# Shaping a helical minibinder against a DUF4913 protein

An arginine, with its long stem and positively charged tip, stands out from one helix of the target, a DUF4913 domain-containing protein from Actinomycetes. It shares the site with neighbouring histidines and several tryptophans. The binder has 64 residues and lays two helices against this surface.

Target sequence: MRFILYQEGPEYGRTLRQLTLWVHHVLLPVYGREVSSTAPWCSAWWEHPEAVAQLHGLWLAWEELTDSDSPGSGPASWHRDCLGPVMLSLRDPAGPFAGCKPGAHRAKETPPVDAMDPFGPPPSDPKD

Starting binder: ESPEENARYYKEFMREKGPEMEAIADAMEAEAKKKGISSYELVEQEDKVFKKHFEEFKRIKRAQ

Predicted structure:
């Protein structure tokens, strides 16, 4: 399965559906925690591209590290190296879910970018 | 059931019933587009259908 950020159209939709099922029926029932302003979680998390990307990476790692043919250390590695950092990032008070409330998804603003064209002519030097 | 037991059943379920669940979800998505159902409502409906099939699958497997 390709990483979801490389996908588009029907492929993206099918991958997102499978991810959503894993999140709702494996991840959250087992590892979900109380939601608060200091540890937020958006109930419409699939509307956050950063969350979709991180959770898909988390699920891909889960498939690899908890496979029955993987070394017995795989599940511990997944918890330590994948689950912990991802959930810490997503549930950060300043993370992707900041400002979301039950039933009130809030889209994140993109950081400002200067309007300069990096591929256009170079700026004129006043001495020139 | 333990977290590890649930995760094992999930892997087995998706391996054995994944294509059937995909066909059901495709039909639900097509109907949602016709009716103008929101993505939030569709996800809730898909979760309920999935849960029903997954719990029945686990029930059958535990009896073996």
């Amino acid at each position: 399965m390709r990483f979801i950020l490389y996908q588009e159209g029907p492929e993206y939709g099918r991958t997102l559906r499978q991810l959503t099922l894993w999140v709702h029926h494996v991840l959250l029932p087992v590892y979900g925690r109380e939601v608060s302003s200091t540890a937020p979680w958006c109930s419409a998390w699939w509307e956050h591209p950063e969350a979709v990307a991180q959770l898909h990476g988390l699920w891909l790692a889960w498939e690899e590290l908890t496979d029955s043919d993987s070394p017995g250390s795989g599940p511990a590695s997944w918890h330590r190296d994948c689950l912990g950092p991802v959930m810490l990032s997503l549930r950060d008070p300043a993370g992707p879910f900041a400002g979301c409330k039950p039933g009130a998804h809030r889209a994140k603003e993109t950081p400002p970018v200067d309007a300069m064209d990096p591929f256009g002519p170079p700026p004129s030097d006043p001495k020139d | 059931e333990s977290p590890e037991e649930n995760a094992r059943y999930y892997k087995e379920f998706m391996r054995e019933k994944g294509p059937e669940m995909e066909a059901i979800a495709d039909a639900m998505e097509a109907e949602a587009k016709k009716k103008g159902i929101s993505s939030y409502e569709l996800v809730e409906q898909e979760d309920k259908v999935f849960k029903k099939h997954f719990e029945e699958f686990k029930r059958i497997k535990r009896a073996q």

All structures and binding changes described here are computational predictions, not experimental observations. Each trial alters the working design, meaning the best so far, and is compared with it.

## Trial 1: N6W and S39L

Binder N6, in helix 1, hydrogen-bonds to the backbone of target H25, while S39, in helix 2, only grazes target W46 and E47. With both replaced, the design is predicted to bind worse. No reliable pose emerges, and neither replacement can be blamed alone.

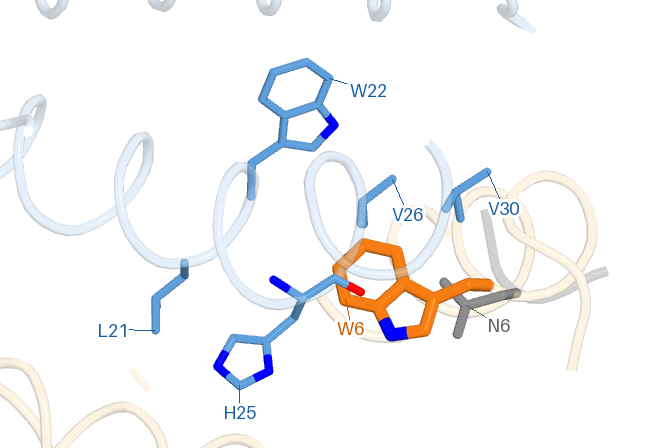
N6W laid onto the earlier pose, with the old side chain gray, the new one orange, and target residues including H25 and V26 blue. These views use one predicted model apiece and draw its polar contacts as dashes; the text counts only contacts that most of the models share.

## Trial 2: E46K

This replacement reverses the charge of binder E46, in helix 2, which lightly brushes target R17. The modelled interaction gets weaker, and the binder's placement becomes uncertain. Repulsion between lysine and arginine is a plausible cause.

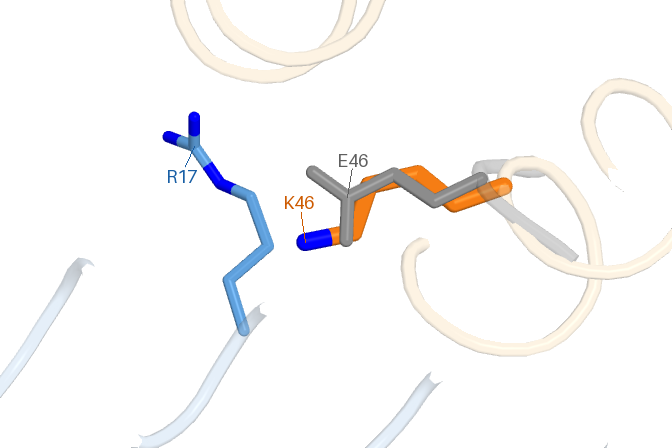
E46K beside target R17.

## Trial 3: Y10M

Binder Y10, in helix 1, rests against target W22, V26 and W62 and hydrogen-bonds to the W22 backbone. Methionine here makes a poorer predicted binder, with no dependable pose. A flexible chain probably cannot fill the space as a flat ring does.

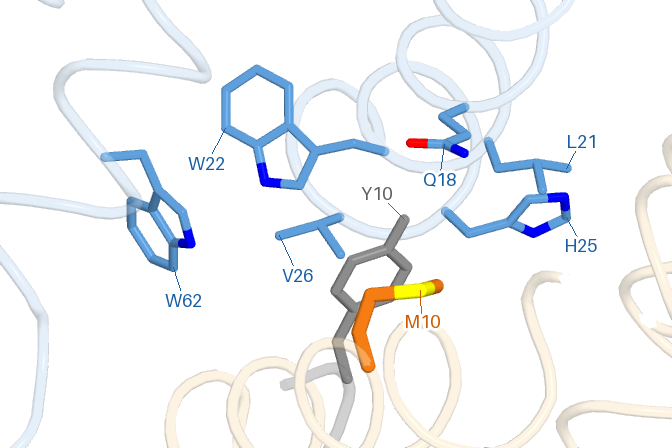
Y10M among target W22, V26 and W62.

## Trial 4: A25L

Binder A25, in helix 1, touches target R17. With leucine, the design is predicted to bind far better, and A25L is carried forward. The partner is still R17, so the larger nonpolar side chain probably covers more of the arginine's hydrocarbon stem.

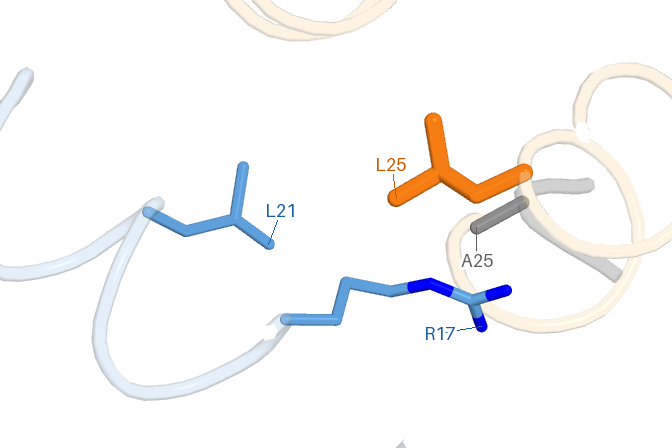
A25L with target R17 and L21.

## Trial 5: Y10V

Binder Y10 now lies against target L21, W22 and V26, keeping its hydrogen bond. On replacement with valine, the modelled interface deteriorates sharply. No trustworthy pose remains; valine is probably too short for this space, and its branching suits helices poorly.

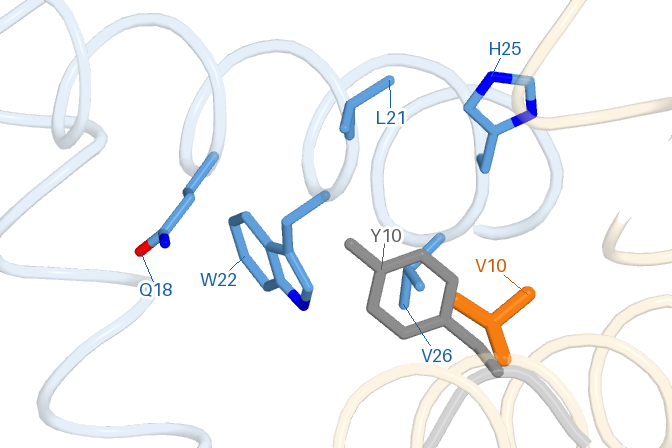
Y10V among target L21, W22 and V26.

## Trial 6: P3M

Binder P3, near the start of helix 1, contacts target V30. Methionine leaves predicted binding about the same, so proline stays. The new side chain also meets V30, and its extra length apparently adds little.

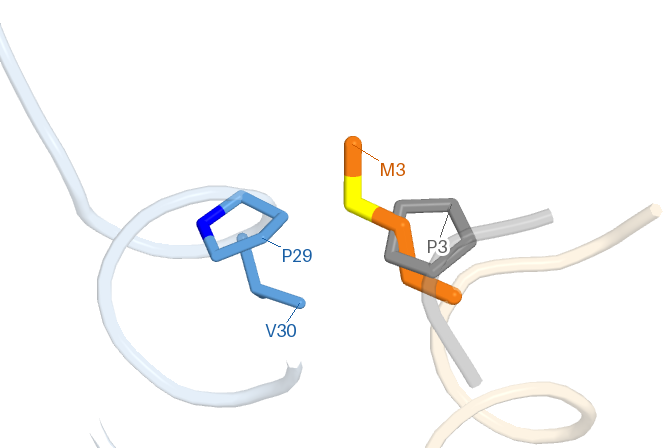
P3M near target P29 and V30.

## Trial 7: N6Y

Tyrosine replaces binder N6, which hydrogen-bonds to the target H25 backbone. The modelled interaction is essentially unchanged, and N6 is retained. Tyrosine preserves that bond and leans on target H25 and V26, while binder L25 and Y40 reach target L21 and A44, respectively. Added contacts evidently need not improve a prediction.

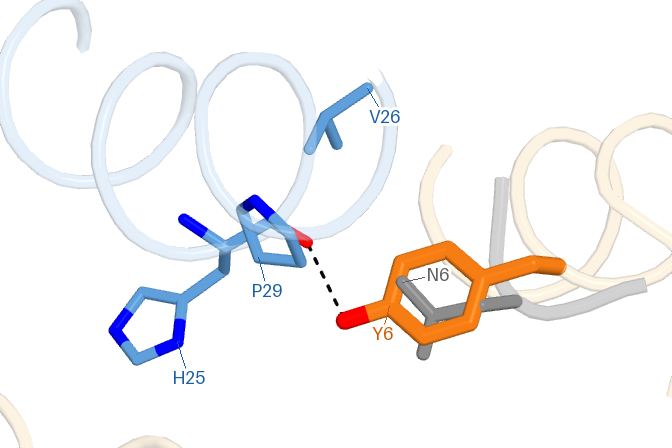
N6Y with target H25, V26 and P29.

## Trial 8: K11L

Binder K11, in helix 1, lies along target W62 and hydrogen-bonds to target T66. The leucine variant is predicted to bind worse. Leucine meets target V26 and W62, and the pose shifts. New contacts form, including a salt bridge from binder E46 to target R17, but binder N6 loses its hydrogen bond, and Y40 and V43 leave target W46. Lysine's polar tip may help hold the binder in register.

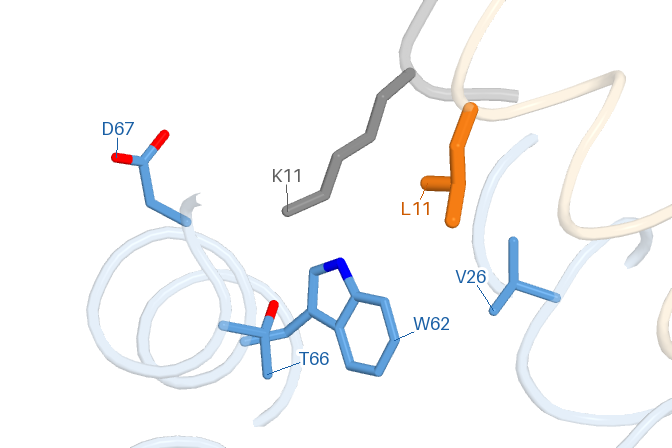
K11L with target V26, W62 and T66.

## Trial 9: S39W

In the working design, S39 hydrogen-bonds to target W46 and E47. With tryptophan there, the modelled interface deteriorates. The ring presses against target L16, R17 and W46, and binder Y10 and K11 gain contacts too. Its bulk may be awkward to accommodate, though the contacts alone do not explain the decline.

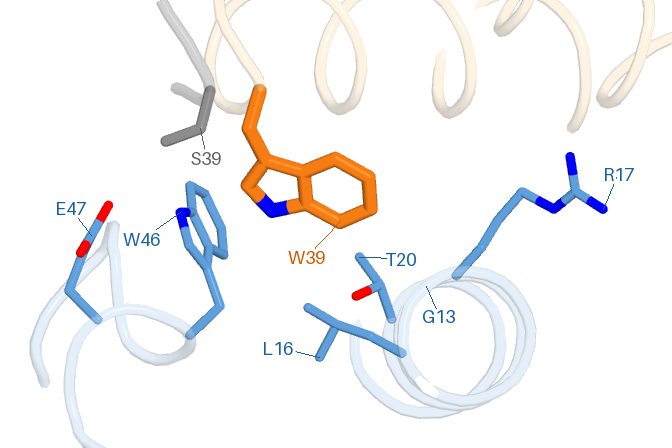
S39W among target L16, R17, W46 and E47.

## Trial 10: E22D

Binder E22, in helix 1, now forms a salt bridge with target R17. Shortening it to aspartate makes the modelled interaction stronger, and E22D joins the working design. The bridge persists, and binder E29 also settles against R17. A shorter acid may hold the arginine while giving up less flexibility.

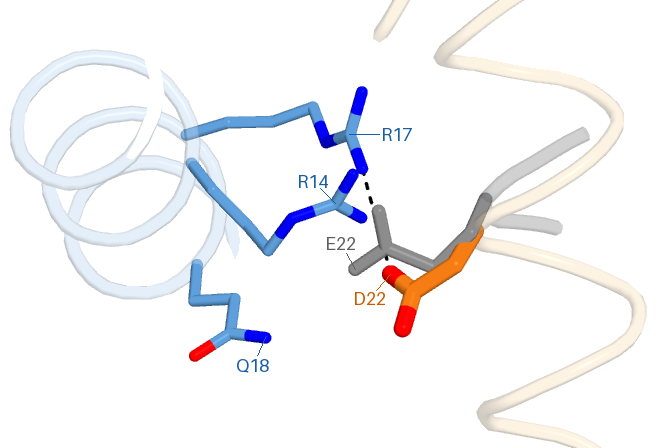
E22D with target R14, R17 and Q18.

## Trial 11: S39M

Methionine replaces binder S39, the hydrogen-bonding partner of target W46 and E47. Predicted binding hardly moves, so serine stays. Methionine lies against W46, perhaps making up for the lost bonds through nonpolar contact.

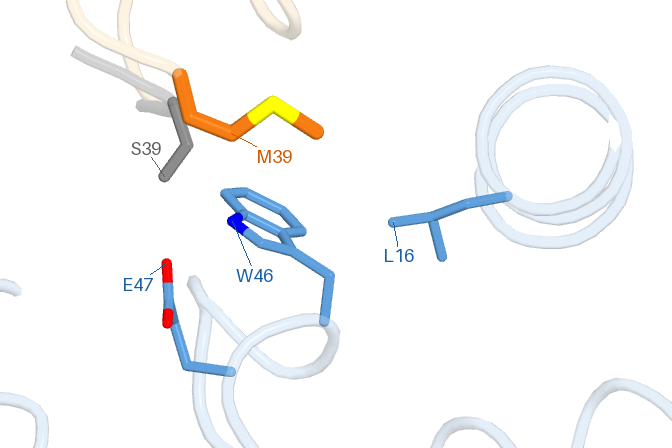
S39M beside target L16, W46 and E47.

## Trial 12: F50L

Binder F50, in helix 2, sits against target L21 and H25. The leucine variant is a far poorer predicted binder and cannot be placed with confidence. Being nonpolar seems insufficient here; the ring's reach and flat face probably matter.

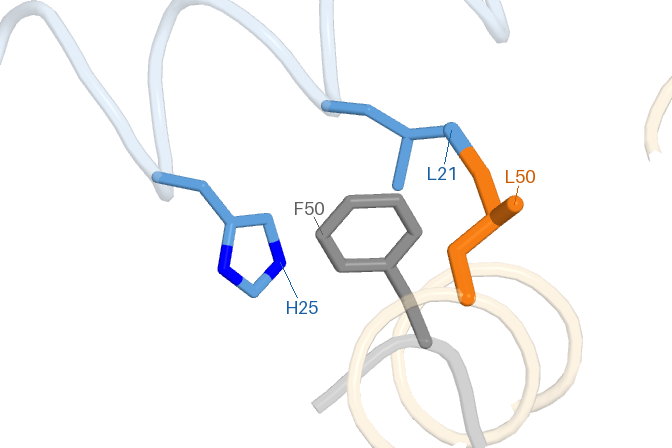
F50L with target L21 and H25.

## Trial 13: K11Y and Y40Q

Binder K11 contacts target W62 and T66, while Y40, in helix 2, rests on target A44 and W46. Replacing both makes the modelled interaction much weaker, leaving no convincing pose. Losing either the lysine's tip or the ring at position 40 could be responsible.

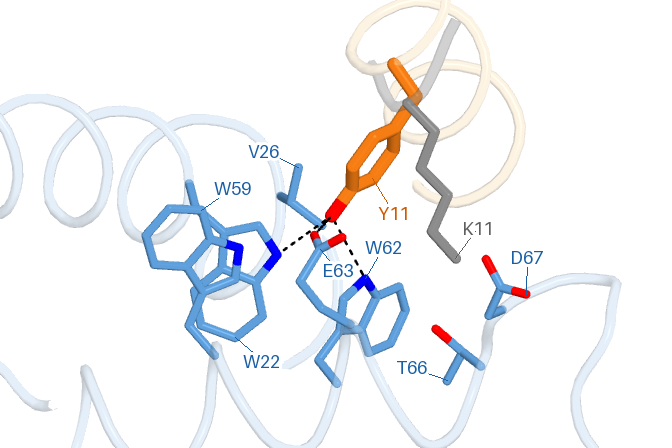
K11Y near target W62, E63, T66 and D67.

## Trial 14: D22G

Glycine replaces binder D22, a salt-bridge partner of target R17. The design is predicted to bind far worse. Glycine scarcely reaches the arginine, so the likely cost is the lost charge pairing, perhaps compounded by a less stable helix.

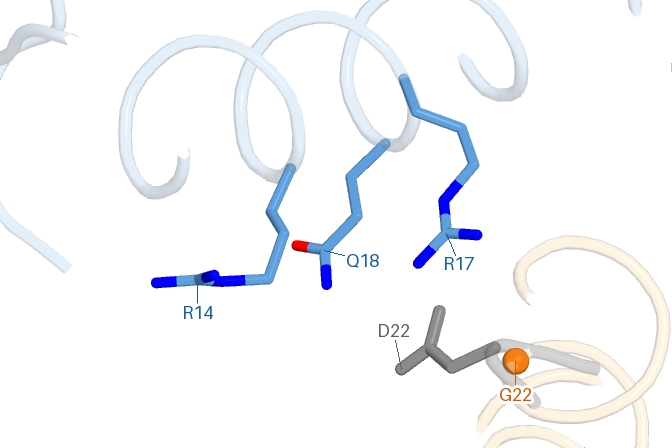
D22G with target R14, R17 and Q18.

## Trial 15: S39D

Binder S39, hydrogen-bonded to target W46 and E47, becomes aspartate. The result is a poorer predicted binder. The new negative charge sits close to E47, and the acids probably repel each other.

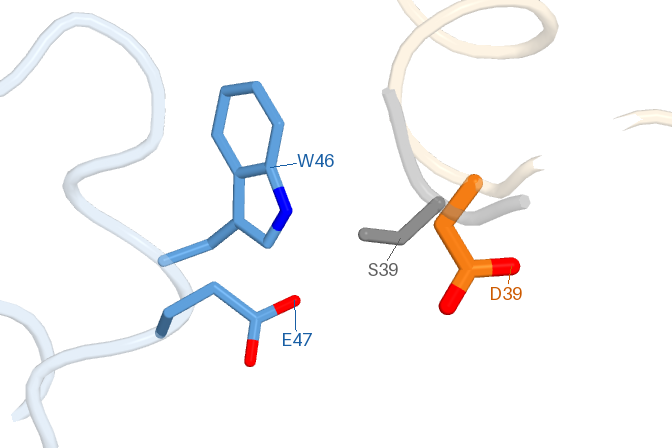
S39D beside target W46 and E47.

## Trial 16: F50E

Glutamate replaces binder F50, whose ring covers target L21 and H25. The modelled interface deteriorates greatly, and the pose is unresolved. As with leucine, the missing ring is a likely cause, and a charge beside nonpolar L21 may add to the cost.

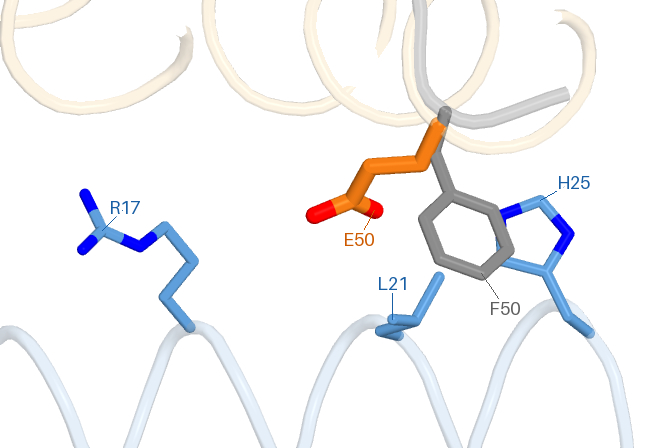
F50E with target R17, L21 and H25.

## Trial 17: Y10F and A27K

Binder Y10 touches target L21, W22, H25 and V26 and hydrogen-bonds to the W22 backbone; binder A27, also in helix 1, has no lasting target contact. The double variant is predicted to bind better, and both replacements are kept.

Phenylalanine gives up the hydrogen bond but stays against L21, W22 and V26, while K27 finds no steady partner. Elsewhere, binder A7 meets target W62, binder M14 meets target Q18, and binder K11 forms a salt bridge with target E63. The hydroxyl appears dispensable, although neither replacement can be credited alone.

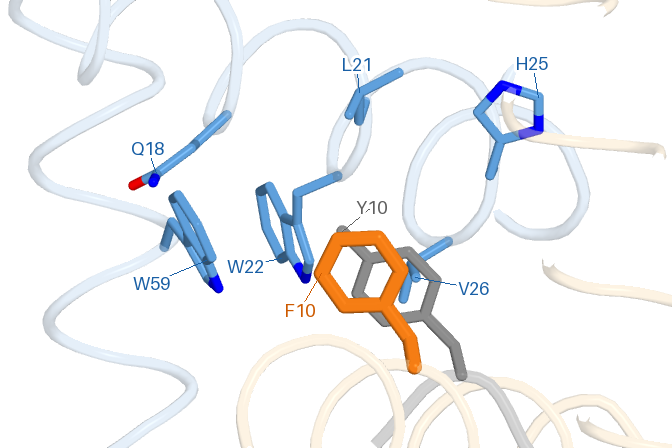
Y10F among target L21, W22, H25 and V26.

## Trial 18: F10H

Histidine replaces binder F10, which nestles against target L21, W22 and V26. The modelled interaction gets far weaker. Histidine keeps W22 and V26 but misses L21; binder K11 loses its salt bridges to target E63 and D67, and binder M14 leaves target Q18. Together with methionine and valine, this suggests a need for a large, mostly nonpolar ring.

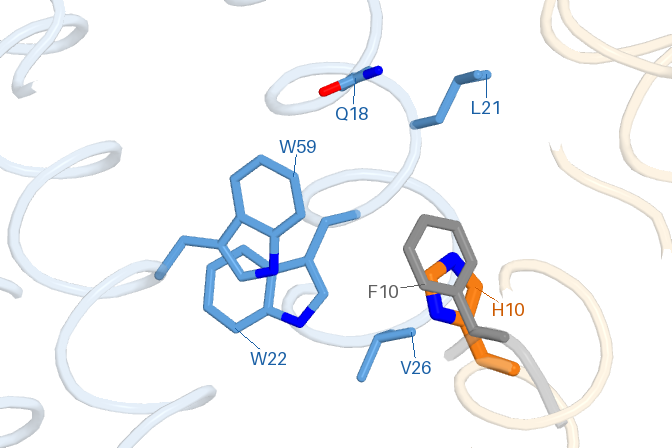
F10H among target L21, W22 and V26.

## Trial 19: D47Y

Binder D47, in helix 2, fits against target H24 and H25 and hydrogen-bonds to them. Tyrosine here gives a much poorer predicted binder. It still touches the histidines, but without hydrogen bonds; binder F10 gains contact with H25, while binder M14 loses target Q18. The histidines probably favor a compact hydrogen-bond acceptor over a bulky ring.

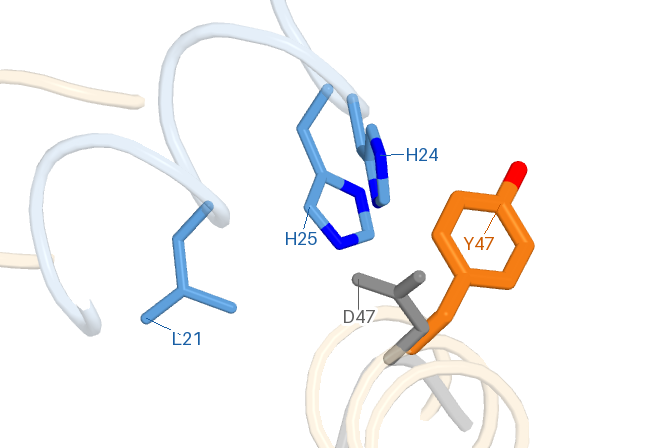
D47Y with target L21, H24 and H25.

## What this target wants from a binder

The best design comes from trial 17 and carries Y10F, E22D, A25L and A27K. Its interface is modelled with confidence, and it is predicted to bind far better than the starting binder.

Final binder: ESPEENARYFKEFMREKGPEMDAILDKMEAEAKKKGISSYELVEQEDKVFKKHFEEFKRIKRAQ

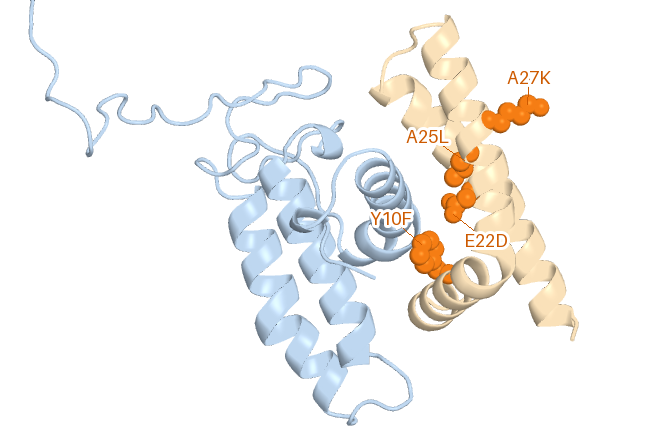
The final complex, with the target pale blue, the binder pale orange, and side chains that differ from the start as orange spheres.

The predictions favor surrounding target R17 with complementary chemistry: acids at binder positions 22, 26 and 29 for its charge, and leucine at 25, probably for its stem. At 22, aspartate does better than glutamate.

They also favor large aromatic rings at binder position 10, against target L21, W22 and V26, and at 50, against target L21 and H25. Polar anchors complete the interface, with binder D47 facing target H24 and H25, and binder K11 facing target E63 and D67. Around target W46, the binder keeps Y40 and V43, and position 39 accepts serine or methionine.

The replacements to avoid, by these predictions, are nonaromatic side chains at binder positions 10 and 50, histidine at 10, leucine at 11, glycine at 22, tryptophan at 39 and tyrosine at 47. Like charges near target R17 or E47 are also disfavored, while the larger side chains tried singly at binder positions 3 and 6 bring no predicted gain.